A helical minibinder on the loop-rich face of a phosphodiesterase

The surface considered here is built mostly from loops, with a few strand residues between them. It belongs to glycerophosphoryl diester phosphodiesterase from Actinomycetes, an enzyme of the family that hydrolyses glycerophosphodiesters. The face is chemically mixed: acidic and basic side chains lie close together on one side, while proline and aromatic surface lies on the other. The binder is a 63-residue helical minibinder. All structures and binding effects described here were computed, not measured in a laboratory. Edits were tried on a parent sequence, which was replaced only when a variant was predicted to bind better.

Target sequence: MPILIGHRGAPLRLLENTVDSLRLARELGADAVEFDVRASRDGHPVLLHDRTLERFWGHPSPVGELTVAELRELRCAEHPTARIATLEEVAEKVDLRLVVDGKDPALVPAIVEILRRHGALGRSCFIGAPDVLGVVRDALPDAEIILSWSGTEPPGRDLLDRLRPSTINLPWKGFPESVCQAALEGGYRVWTYSVDTRADAERARSLGVEGLISNDLPGIA
Starting binder sequence: MKVKDMSYDELEAFKLVMRRAKRRGDKDMLERLGRIKYKNESIDNLTEEELKEFEEAFEEVYY

Computed backbone of the complex, before any changes:
């Protein structure tokens, strides 16, 4: 049975990358929650997928142009009670396994320190691009790393030796079945994102996928 | 593709391009987007450049 991961929480119900959305994903049956972390201007880890505040927060600027205090003043018209979350709030308030998608290699030390300080490091794993994951591996020799990979060929041996991931995370859109097969044969688990229907979940399972990152946990049950 | 058939990521991309069209005052694109959203028309009614913009927005949201 694949593990179920709430993508940015439960975004069909509550705004993505918020504490309430992450907490709701647990109630909807998630084994873990995935969320994205970026740096504010003052270097504070906040939850946000996009580089800019445009999609939800009514502000066209990159997230790094505002301090955490300024970011927390922003409002989303479609979700008027939602606020930009900090990593500290997630570590304090979300009692579930954390799949941390760090977007900025320079932010990794702050991410690790916050997770350690709040007793959340032991229930966290790190997902994302090679450059961020390289910094994670340097800081945490024993961390569980999930390598996000969008190439049409398998990741190279040098990269895999450098990162030592447990898992290769592949996009469901245009799913690279040959890369999936190579990863499984190489002894890696395979996760995929985003799987939002029961039919797609069944298809992914038949291909040997062991983790389903989903925007719609009820829809894949 | 119609709005009712969009995945979460596709719908988020659609909303993003609508927001961008509003910001730049692109009235022709807003009219086409409005028909897609409220009159159940297909996204294929966008121009080639507008469809490329939608596809780029999808990648911003998805990856």
């Amino acid at each position: 049975m694949p593990i179920l991961i709430g993508h940015r929480g439960a975004p069909l119900r509550l705004l993505e990358n918020t504490v309430d959305s992450l907490r709701l994903a647990r109630e909807l049956g998630a084994d873990a929650v995935e969320f994205d972390v970026r740096a504010s201007r003052d270097g504070h880890p906040v939850l946000l997928h996009d580089r800019t505040l445009e999609r939800f927060w009514g502000h066209p600027s990159p997230v790094g142009e505002l301090t955490v205090a300024e970011l927390r003043e922003l409002r989303c018209a479609e979700h008027p009670t939602a606020r930009i979350a900090t990593l500290e709030e997630v570590a304090e308030k979300v009692d579930l396994r954390l799949v941390v998608d760090g977007k900025d290699p320079a932010l990794v030390p702050a991410i690790v320190e916050i997770l350690r300080r709040h007793g959340a490091l032991g229930r966290s794993c790190f997902i994302g691009a090679p450059d961020v994951l390289g910094v994670v591996r340097d800081a945490l020799p024993d961390a569980e790393i999930i390598l996000s990979w969008s190439g049409t060929e398998p990741p190279g041996r040098d990269l895999l030796d450098r990162l030592r991931p447990s898992t290769i995370n592949l996009p469901w859109k245009g799913f690279p079945e040959s890369v999936c097969q190579a990863a499984l044969e190489g002894g890696y688990r395979v996760w995929t994102y985003s799987v939002d229907t029961r039919a797609d979940a069944e298809r992914a399972r038949s291909l040997g996928v062991e983790g389903l990152i989903s925007n719609d946990l009820p829809g894949i049950a | 593709m119609k709005v009712k058939d969009m995945s979460y990521d596709e719908l988020e991309a659609f909303k993003l391009v609508m927001r961008r069209a509003k910001r730049r005052g692109d009235k022709d694109m807003l009219e086409r987007l409005g028909r897609i959203k409220y009159k159940n028309e297909s996204i294929d009614n966008l121009t080639e450049e507008e469809l490329k913009e939608f596809e780029e927005a999808f990648e911003e949201v998805y990856y």

Two binder segments made the starting interface. Helix 1 ran past the target's Glu54, Arg55 and Glu78, with its early residues near Pro11, Leu12 and Asn215. The end of helix 3 and the last residue, Tyr63, lay near the target's Arg8, Pro171, Lys173 and Tyr193.

The first variant, E12D + L16Q + R23E, altered three helix 1 positions. In the parent sequence Glu12 formed a salt bridge with the target's Arg55 and touched Phe56, Leu16 lay against Glu54 and Arg55, and Arg23 paired with Glu54. The variant is predicted to impair binding severely. The model gave no reliable placement, so its new contacts cannot be read. One plausible factor is the reversed charge at position 23, which would set an acid near the acidic Glu54.

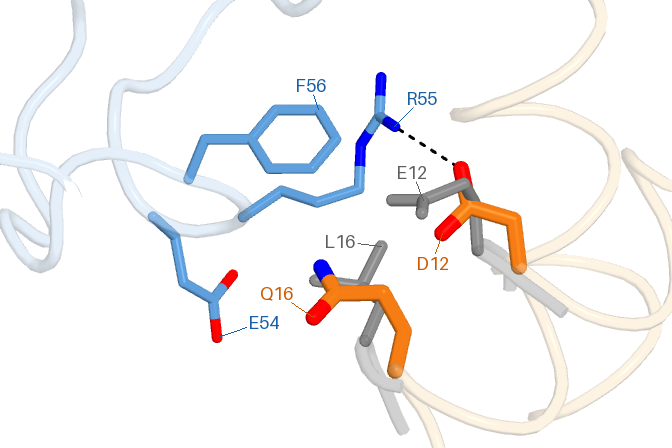
E12D and L16Q near the target's Glu54, Arg55 and Phe56, with the old side chains in gray, the new ones in orange and the target's residues in blue. These views use one predicted model apiece and draw its polar contacts as dashes; the text counts only contacts that most of the models share.

The edits V61Y + Y63M fell at the end of the binder. Val61, in helix 3, touched the target's Arg55 and made a hydrogen bond to Arg8 through its own backbone; Tyr63 rested on Tyr193. There was a large predicted loss, again without a trustworthy pose. Tyrosine is much bulkier than valine and may not have fitted at position 61, though the two edits cannot be separated.

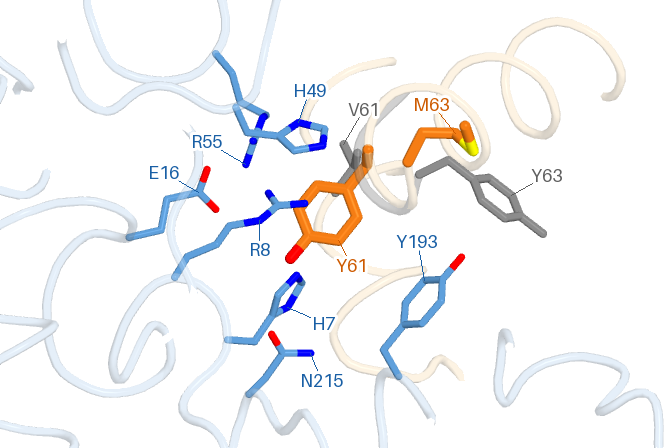
V61Y and Y63M beside the target's Arg8, His49, Arg55 and Tyr193.

Next came D9Y + E12P + R19K, all in helix 1. Asp9 sat near the target's Asp196, a like charge; Glu12 held Arg55; Arg19 lay on Glu54, bonded to the backbone of Arg55 and paired with Glu78. Predicted affinity was far lower. Tyr9 did find new partners, with hydrogen bonds to His7, Ser194 and Asn215, but Pro12 only grazed Arg55 and Lys19 kept just a hydrogen bond to the backbone of Glu54. Proline tends to disrupt a helix, which may have outweighed what Tyr9 gained.

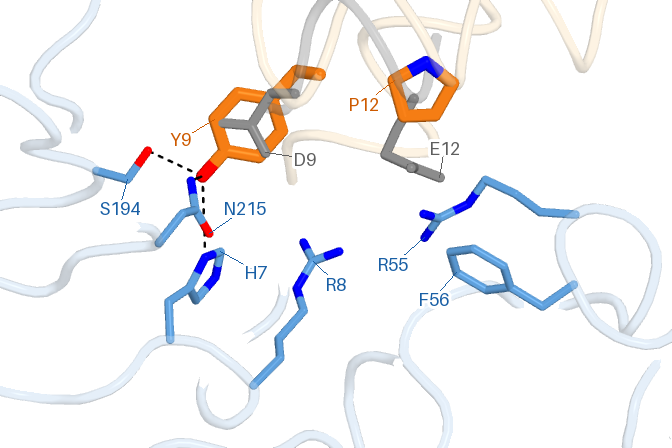
D9Y and E12P near the target's His7, Arg55, Phe56, Ser194 and Asn215.

Y8F + F58L + Y62L trimmed aromatic residues. Tyr8 touched the target's Pro11, Leu12 and Asn215 and bonded to Glu16. Phe58 covered Lys173. Tyr62 lay against Pro171, Lys173 and Tyr193, with side-chain hydrogen bonds to the backbone of Trp172, Lys173 and Tyr193. The predicted effect was strongly negative. Phe8 kept its neighbors but lost the bond to Glu16, while Leu58 and Leu62 made only faint contact. Weakening at three places at once probably added up.

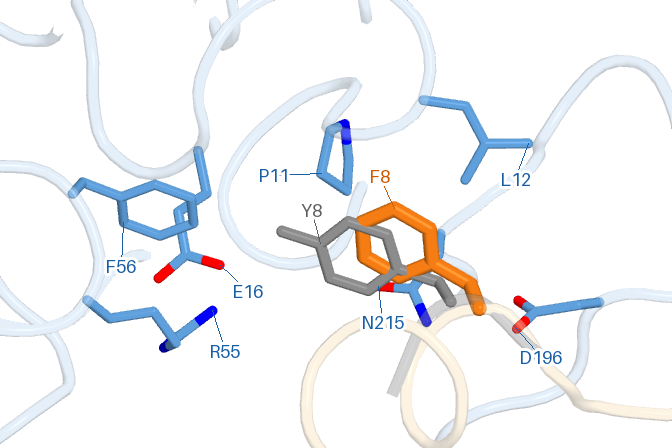
Y8F beside the target's Pro11, Leu12, Glu16 and Asn215.

Y8H + Y62K + Y63L changed Tyr8 and Tyr62, whose contacts are described above, and Tyr63, which touched Tyr193. This variant is predicted to diminish binding greatly, and no dependable complex emerged from the model. Lysine at 62 would bring a positive charge toward the target's Lys173, a likely source of repulsion.

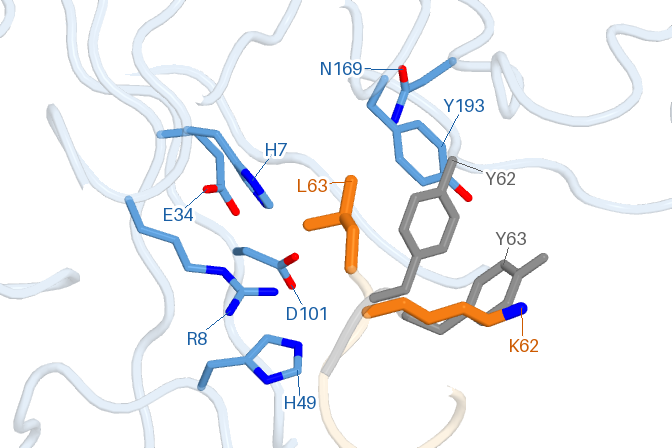
Y62K and Y63L near the target's Arg8, His49, Asp101 and Tyr193.

In E12Q + K15R, Glu12 again began with its salt bridge to Arg55 and its contact with Phe56, whereas Lys15, one helical turn or so further on, had no steady contact. The pair is predicted to improve binding, a plain gain, and both edits passed into the parent sequence. Gln12 kept a hydrogen bond to Arg55. Arg15 bonded to the backbone of Arg55, lay on Arg55 and Phe56, and formed a salt bridge with Glu78. That new charge pairing may explain much of the gain, but neither edit was tested alone.

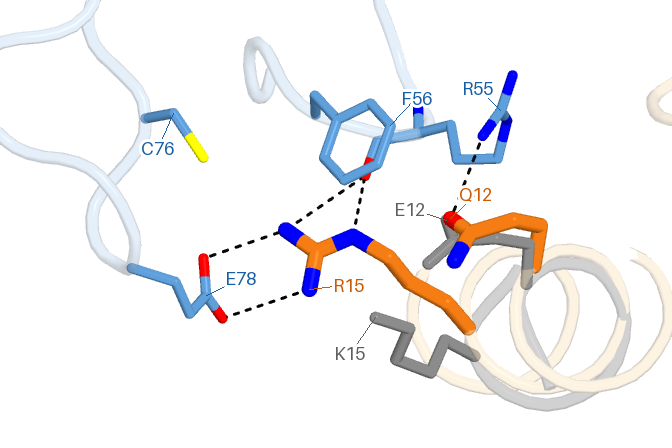
E12Q and K15R near the target's Arg55, Phe56 and Glu78.

R20K + F58Y + Y63K was built on this new parent. There Arg20 paired with Glu54, Phe58 lay on Lys173, and Tyr63 touched Pro171 while its backbone bonded to His49 and Lys103. The result was a predicted loss. Tyr58 still covered Lys173, but Lys20 had only slight contact with Glu54, and Lys63 gave up Pro171 and both backbone bonds. Tyr62 also lost its contact with Lys173. The exchange of an aromatic ring for a flexible charged chain at 63 may have loosened this end.

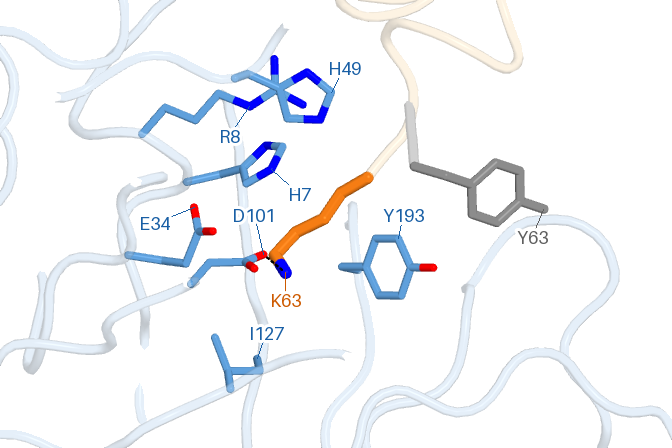
Y63K beside the target's Arg8, His49, Asp101 and Tyr193.

Y8T + V61G + Y63L made three contact residues smaller: Tyr8 over Pro11 and Leu12, Val61 against Arg55, and Tyr63 on Pro171. Predicted affinity dropped sharply, and the pose was too uncertain to interpret. The lost side-chain surface is the simplest candidate cause, shared among all three sites.

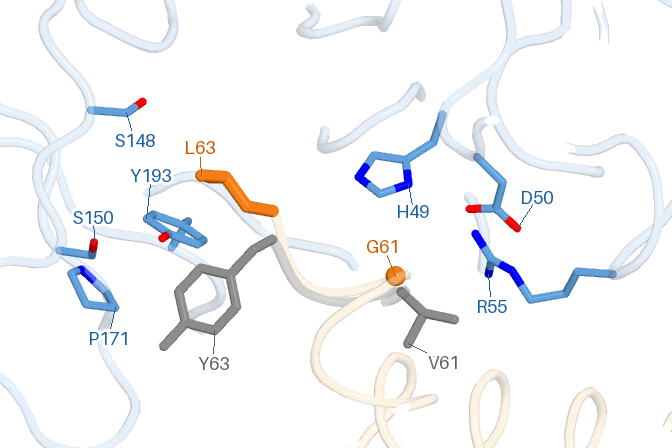
V61G and Y63L near the target's His49, Arg55, Pro171 and Tyr193.

Q12R + L16R + R19L returned to helix 1. Gln12 bonded to the target's Arg55, Leu16 lay on Glu54 and Arg55, and Arg19 now bonded to the backbone of Glu54 while touching Arg55. The variant is predicted to impair binding by a wide margin, with no settled arrangement to examine. Two added positive charges close to Arg55 would be expected to repel it.

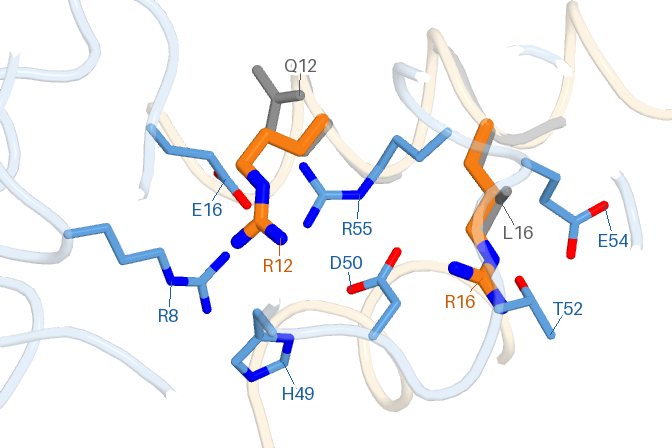
Q12R and L16R, laid onto the parent's pose, near the target's Glu54 and Arg55.

D9E + K39G + E59I combined one contact residue with two others. Asp9 bonded to the target's Ser194 and remained close to the like-charged Asp196; Lys39, in a loop, and Glu59, in helix 3, had no steady contact. The combination is predicted to boost binding, again by a plain margin, and all three edits joined the parent sequence. Glu9 kept Ser194 and added a hydrogen bond to Asn215, perhaps aided by its longer side chain. Gly39 and Ile59 still touched nothing steadily, so the contacts do not show what they contributed.

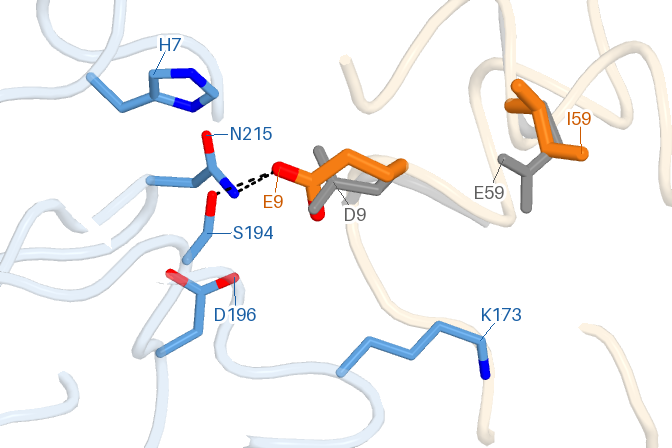
D9E and E59I near the target's Lys173, Ser194, Asp196 and Asn215.

E9D + R20L tested position 9 in reverse, together with Arg20 and its salt bridge to Glu54. Predicted affinity was essentially unchanged, and the parent sequence stayed. Asp9 held both Ser194 and Asn215, so the extra length of glutamate was not essential to those bonds. Leu20 stayed against Glu54 without its charge, and Arg19 now formed a salt bridge there, which may have compensated.

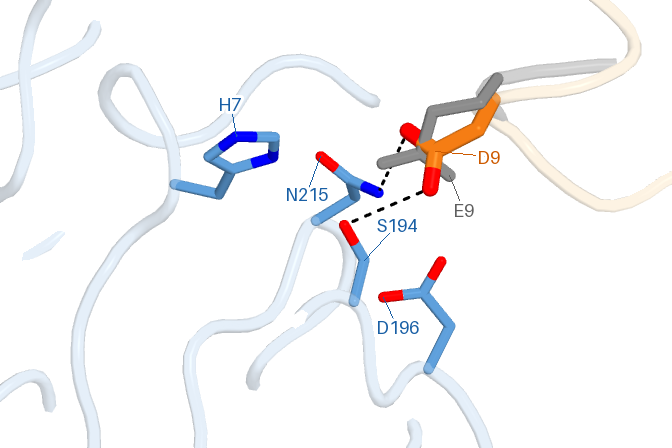
E9D beside the target's His7, Ser194, Asp196 and Asn215.

E9R + R15K + R19S touched three working positions: Glu9 at Ser194 and Asn215, Arg15 at Arg55, Phe56 and Glu78, and Arg19 at Glu54 and Arg55. A large predicted loss followed, and the model could not place the variant with confidence. Serine at 19 is short and uncharged, and probably could not replace arginine's reach; the shares of the other two edits are unknown.

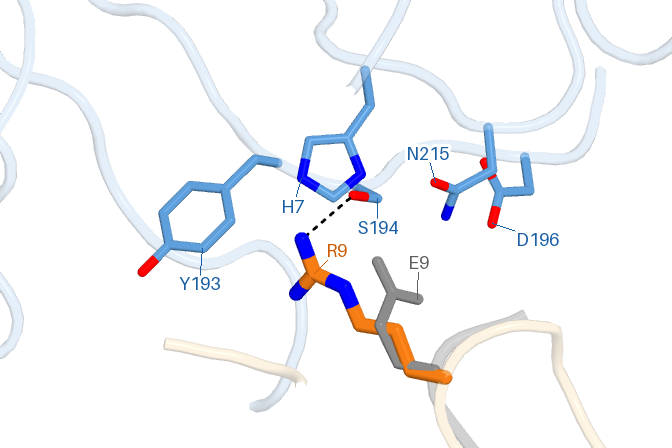
E9R near the target's His7, Tyr193, Ser194, Asp196 and Asn215.

With E10V + R20Q + E60R, the old residues were Glu10, which had no steady contact, Arg20, paired with Glu54, and Glu60 in helix 3, which lightly brushed His49 and Asp50. The variant is predicted to diminish binding. Yet Gln20 kept a hydrogen bond to Glu54, and Arg60 gained a salt bridge with the same residue. The contacts alone do not account for the loss.

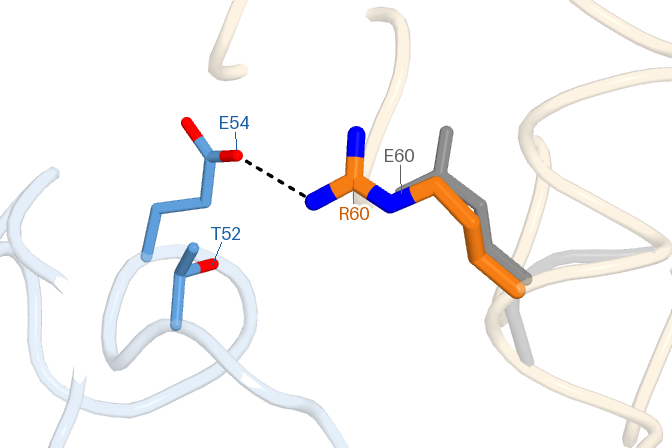
E60R near the target's Thr52 and Glu54.

Y8R + R15T + V61Q replaced Tyr8 on Pro11 and Leu12, Arg15 with its salt bridge to Glu78, and Val61 by Arg55. Its predicted effect was strongly negative, and the geometry remained unresolved. Arginine at 8 would set a charge against a largely nonpolar patch, one likely cost among several.

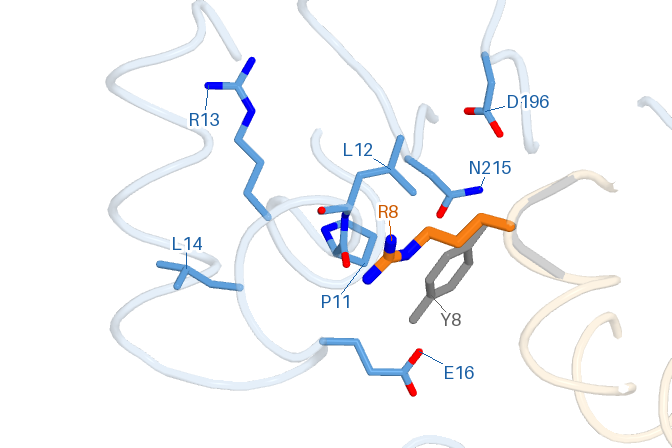
Y8R, laid onto the parent's pose, near the target's Pro11, Leu12, Glu16 and Asn215.

R20K + Y62S paired the Arg20 site at Glu54 with Tyr62 and its many contacts around Pro171, Lys173 and Tyr193. No clear change in predicted affinity resulted, so neither edit was adopted. Lys20 stayed on Glu54. Ser62 merely skimmed Arg8, His49 and Tyr193, but Tyr63 moved onto Tyr193 and Arg19 onto Glu54; these replacements may have offset the missing ring.

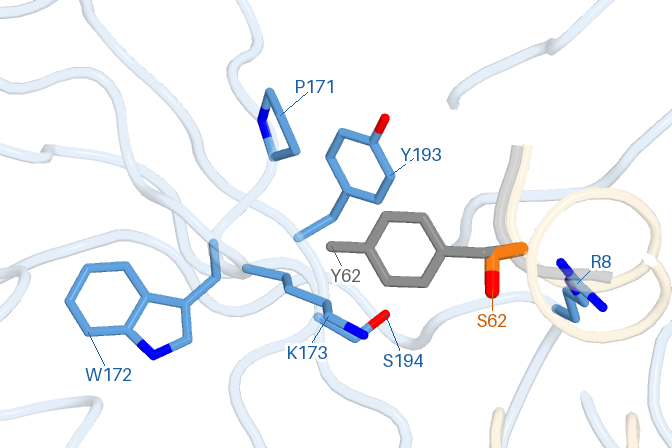
Y62S beside the target's Pro171, Trp172, Lys173 and Tyr193.

E60G + Y62W kept an aromatic residue at 62, where tyrosine had its contacts and backbone-directed hydrogen bonds, and removed the side chain of Glu60, which had little contact with His49 and Asp50. The outcome was a predicted loss. Trp62 still covered Pro171, Lys173 and Tyr193 and bonded to Tyr193, but the bonds to the target's backbone were gone. Arg15 also lost its contact with Arg55, and Arg23 its contact with Pro60. Tryptophan's greater bulk may have disturbed the fit.

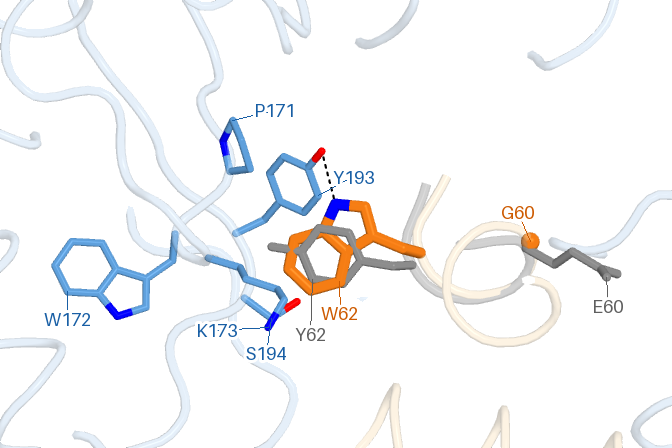
Y62W and E60G near the target's Pro171, Trp172, Lys173 and Tyr193.

Y8F + F58D took the hydroxyl from Tyr8, which bonded to Glu16, and the ring from Phe58, which covered Lys173. Predicted affinity was lower. Phe8 retained Pro11, Leu12 and Asn215 but not Glu16, and Asp58 formed a salt bridge with Lys173. That new charge pair evidently did not make up for the combined losses in the model.

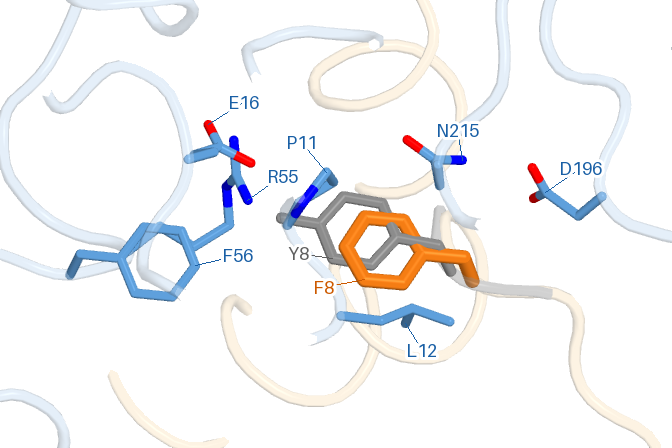
Y8F beside the target's Pro11, Leu12, Glu16 and Asn215.

Y8T + E9F + Y62R replaced Tyr8 at Pro11 and Leu12, Glu9 at Ser194 and Asn215, and Tyr62 at Pro171, Lys173 and Tyr193. The variant is predicted to weaken binding drastically, and its pose could not be trusted. Phenylalanine at 9 cannot form the side-chain hydrogen bonds that glutamate did, which may be part of the cause.

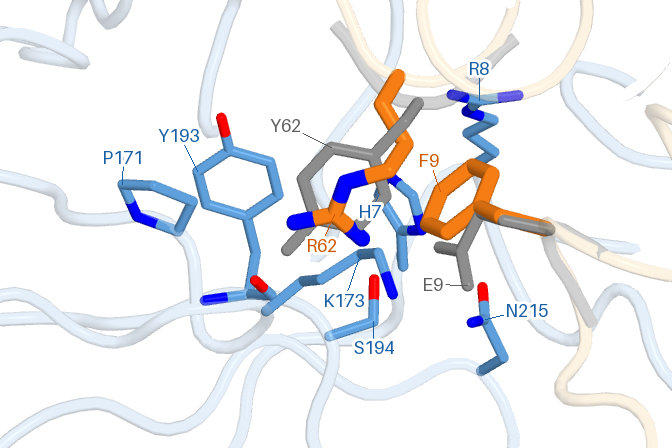
Y8T + E9F + Y62R, with E9F and Y62R laid onto the parent's pose near the target's Pro171, Lys173, Tyr193, Ser194 and Asn215.

The best sequence overall was therefore the parent carrying E12Q, K15R, D9E, K39G and E59I, predicted to bind far better than the starting design.

Final binder sequence: MKVKDMSYEELQAFRLVMRRAKRRGDKDMLERLGRIKYGNESIDNLTEEELKEFEEAFIEVYY

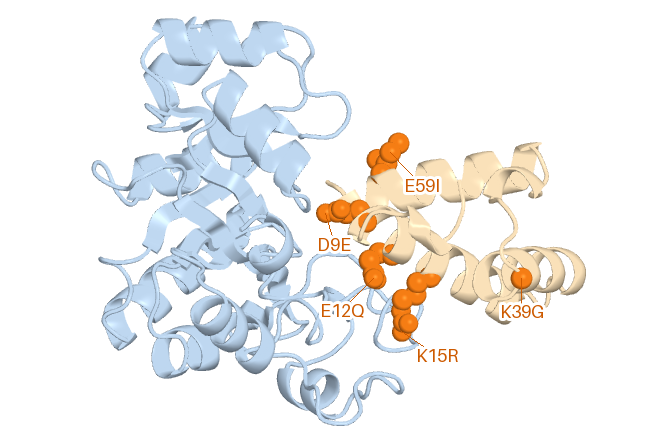
The whole final complex, with the target in pale blue, the binder in pale orange and the side chains that differ from the start as orange spheres.

The predictions favor a binder that treats this target as two neighboring surfaces. Against the target's Arg55, Glu54 and Glu78, they favor a polar, uncharged Gln12, a nonpolar Leu16, and arginines at 15 and 19. Every other residue tried at 16 and 19 came with a large loss, though always alongside other edits. Position 20 looks more forgiving: lysine and leucine each appeared in a variant that held level. Near Ser194 and Asn215, a short acidic side chain at 9 is favored, and aspartate and glutamate may serve about equally well.

Around Pro11, Leu12 and Glu16, Tyr8 offers both a ring and a hydroxyl, and no variant that replaced it did as well. At the other end, the predictions favor Phe58 over Lys173, the compact, nonpolar Val61 by Arg55, and Tyr63 near Pro171. Tyr62 makes many contacts but is not strictly required, since a variant with serine there held level. What they advise against is added positive charge near Arg55 or Lys173, an acid facing Glu54, and proline within helix 1. Most edits were tested in groups, so these remain preferences for each position, not proven individual effects.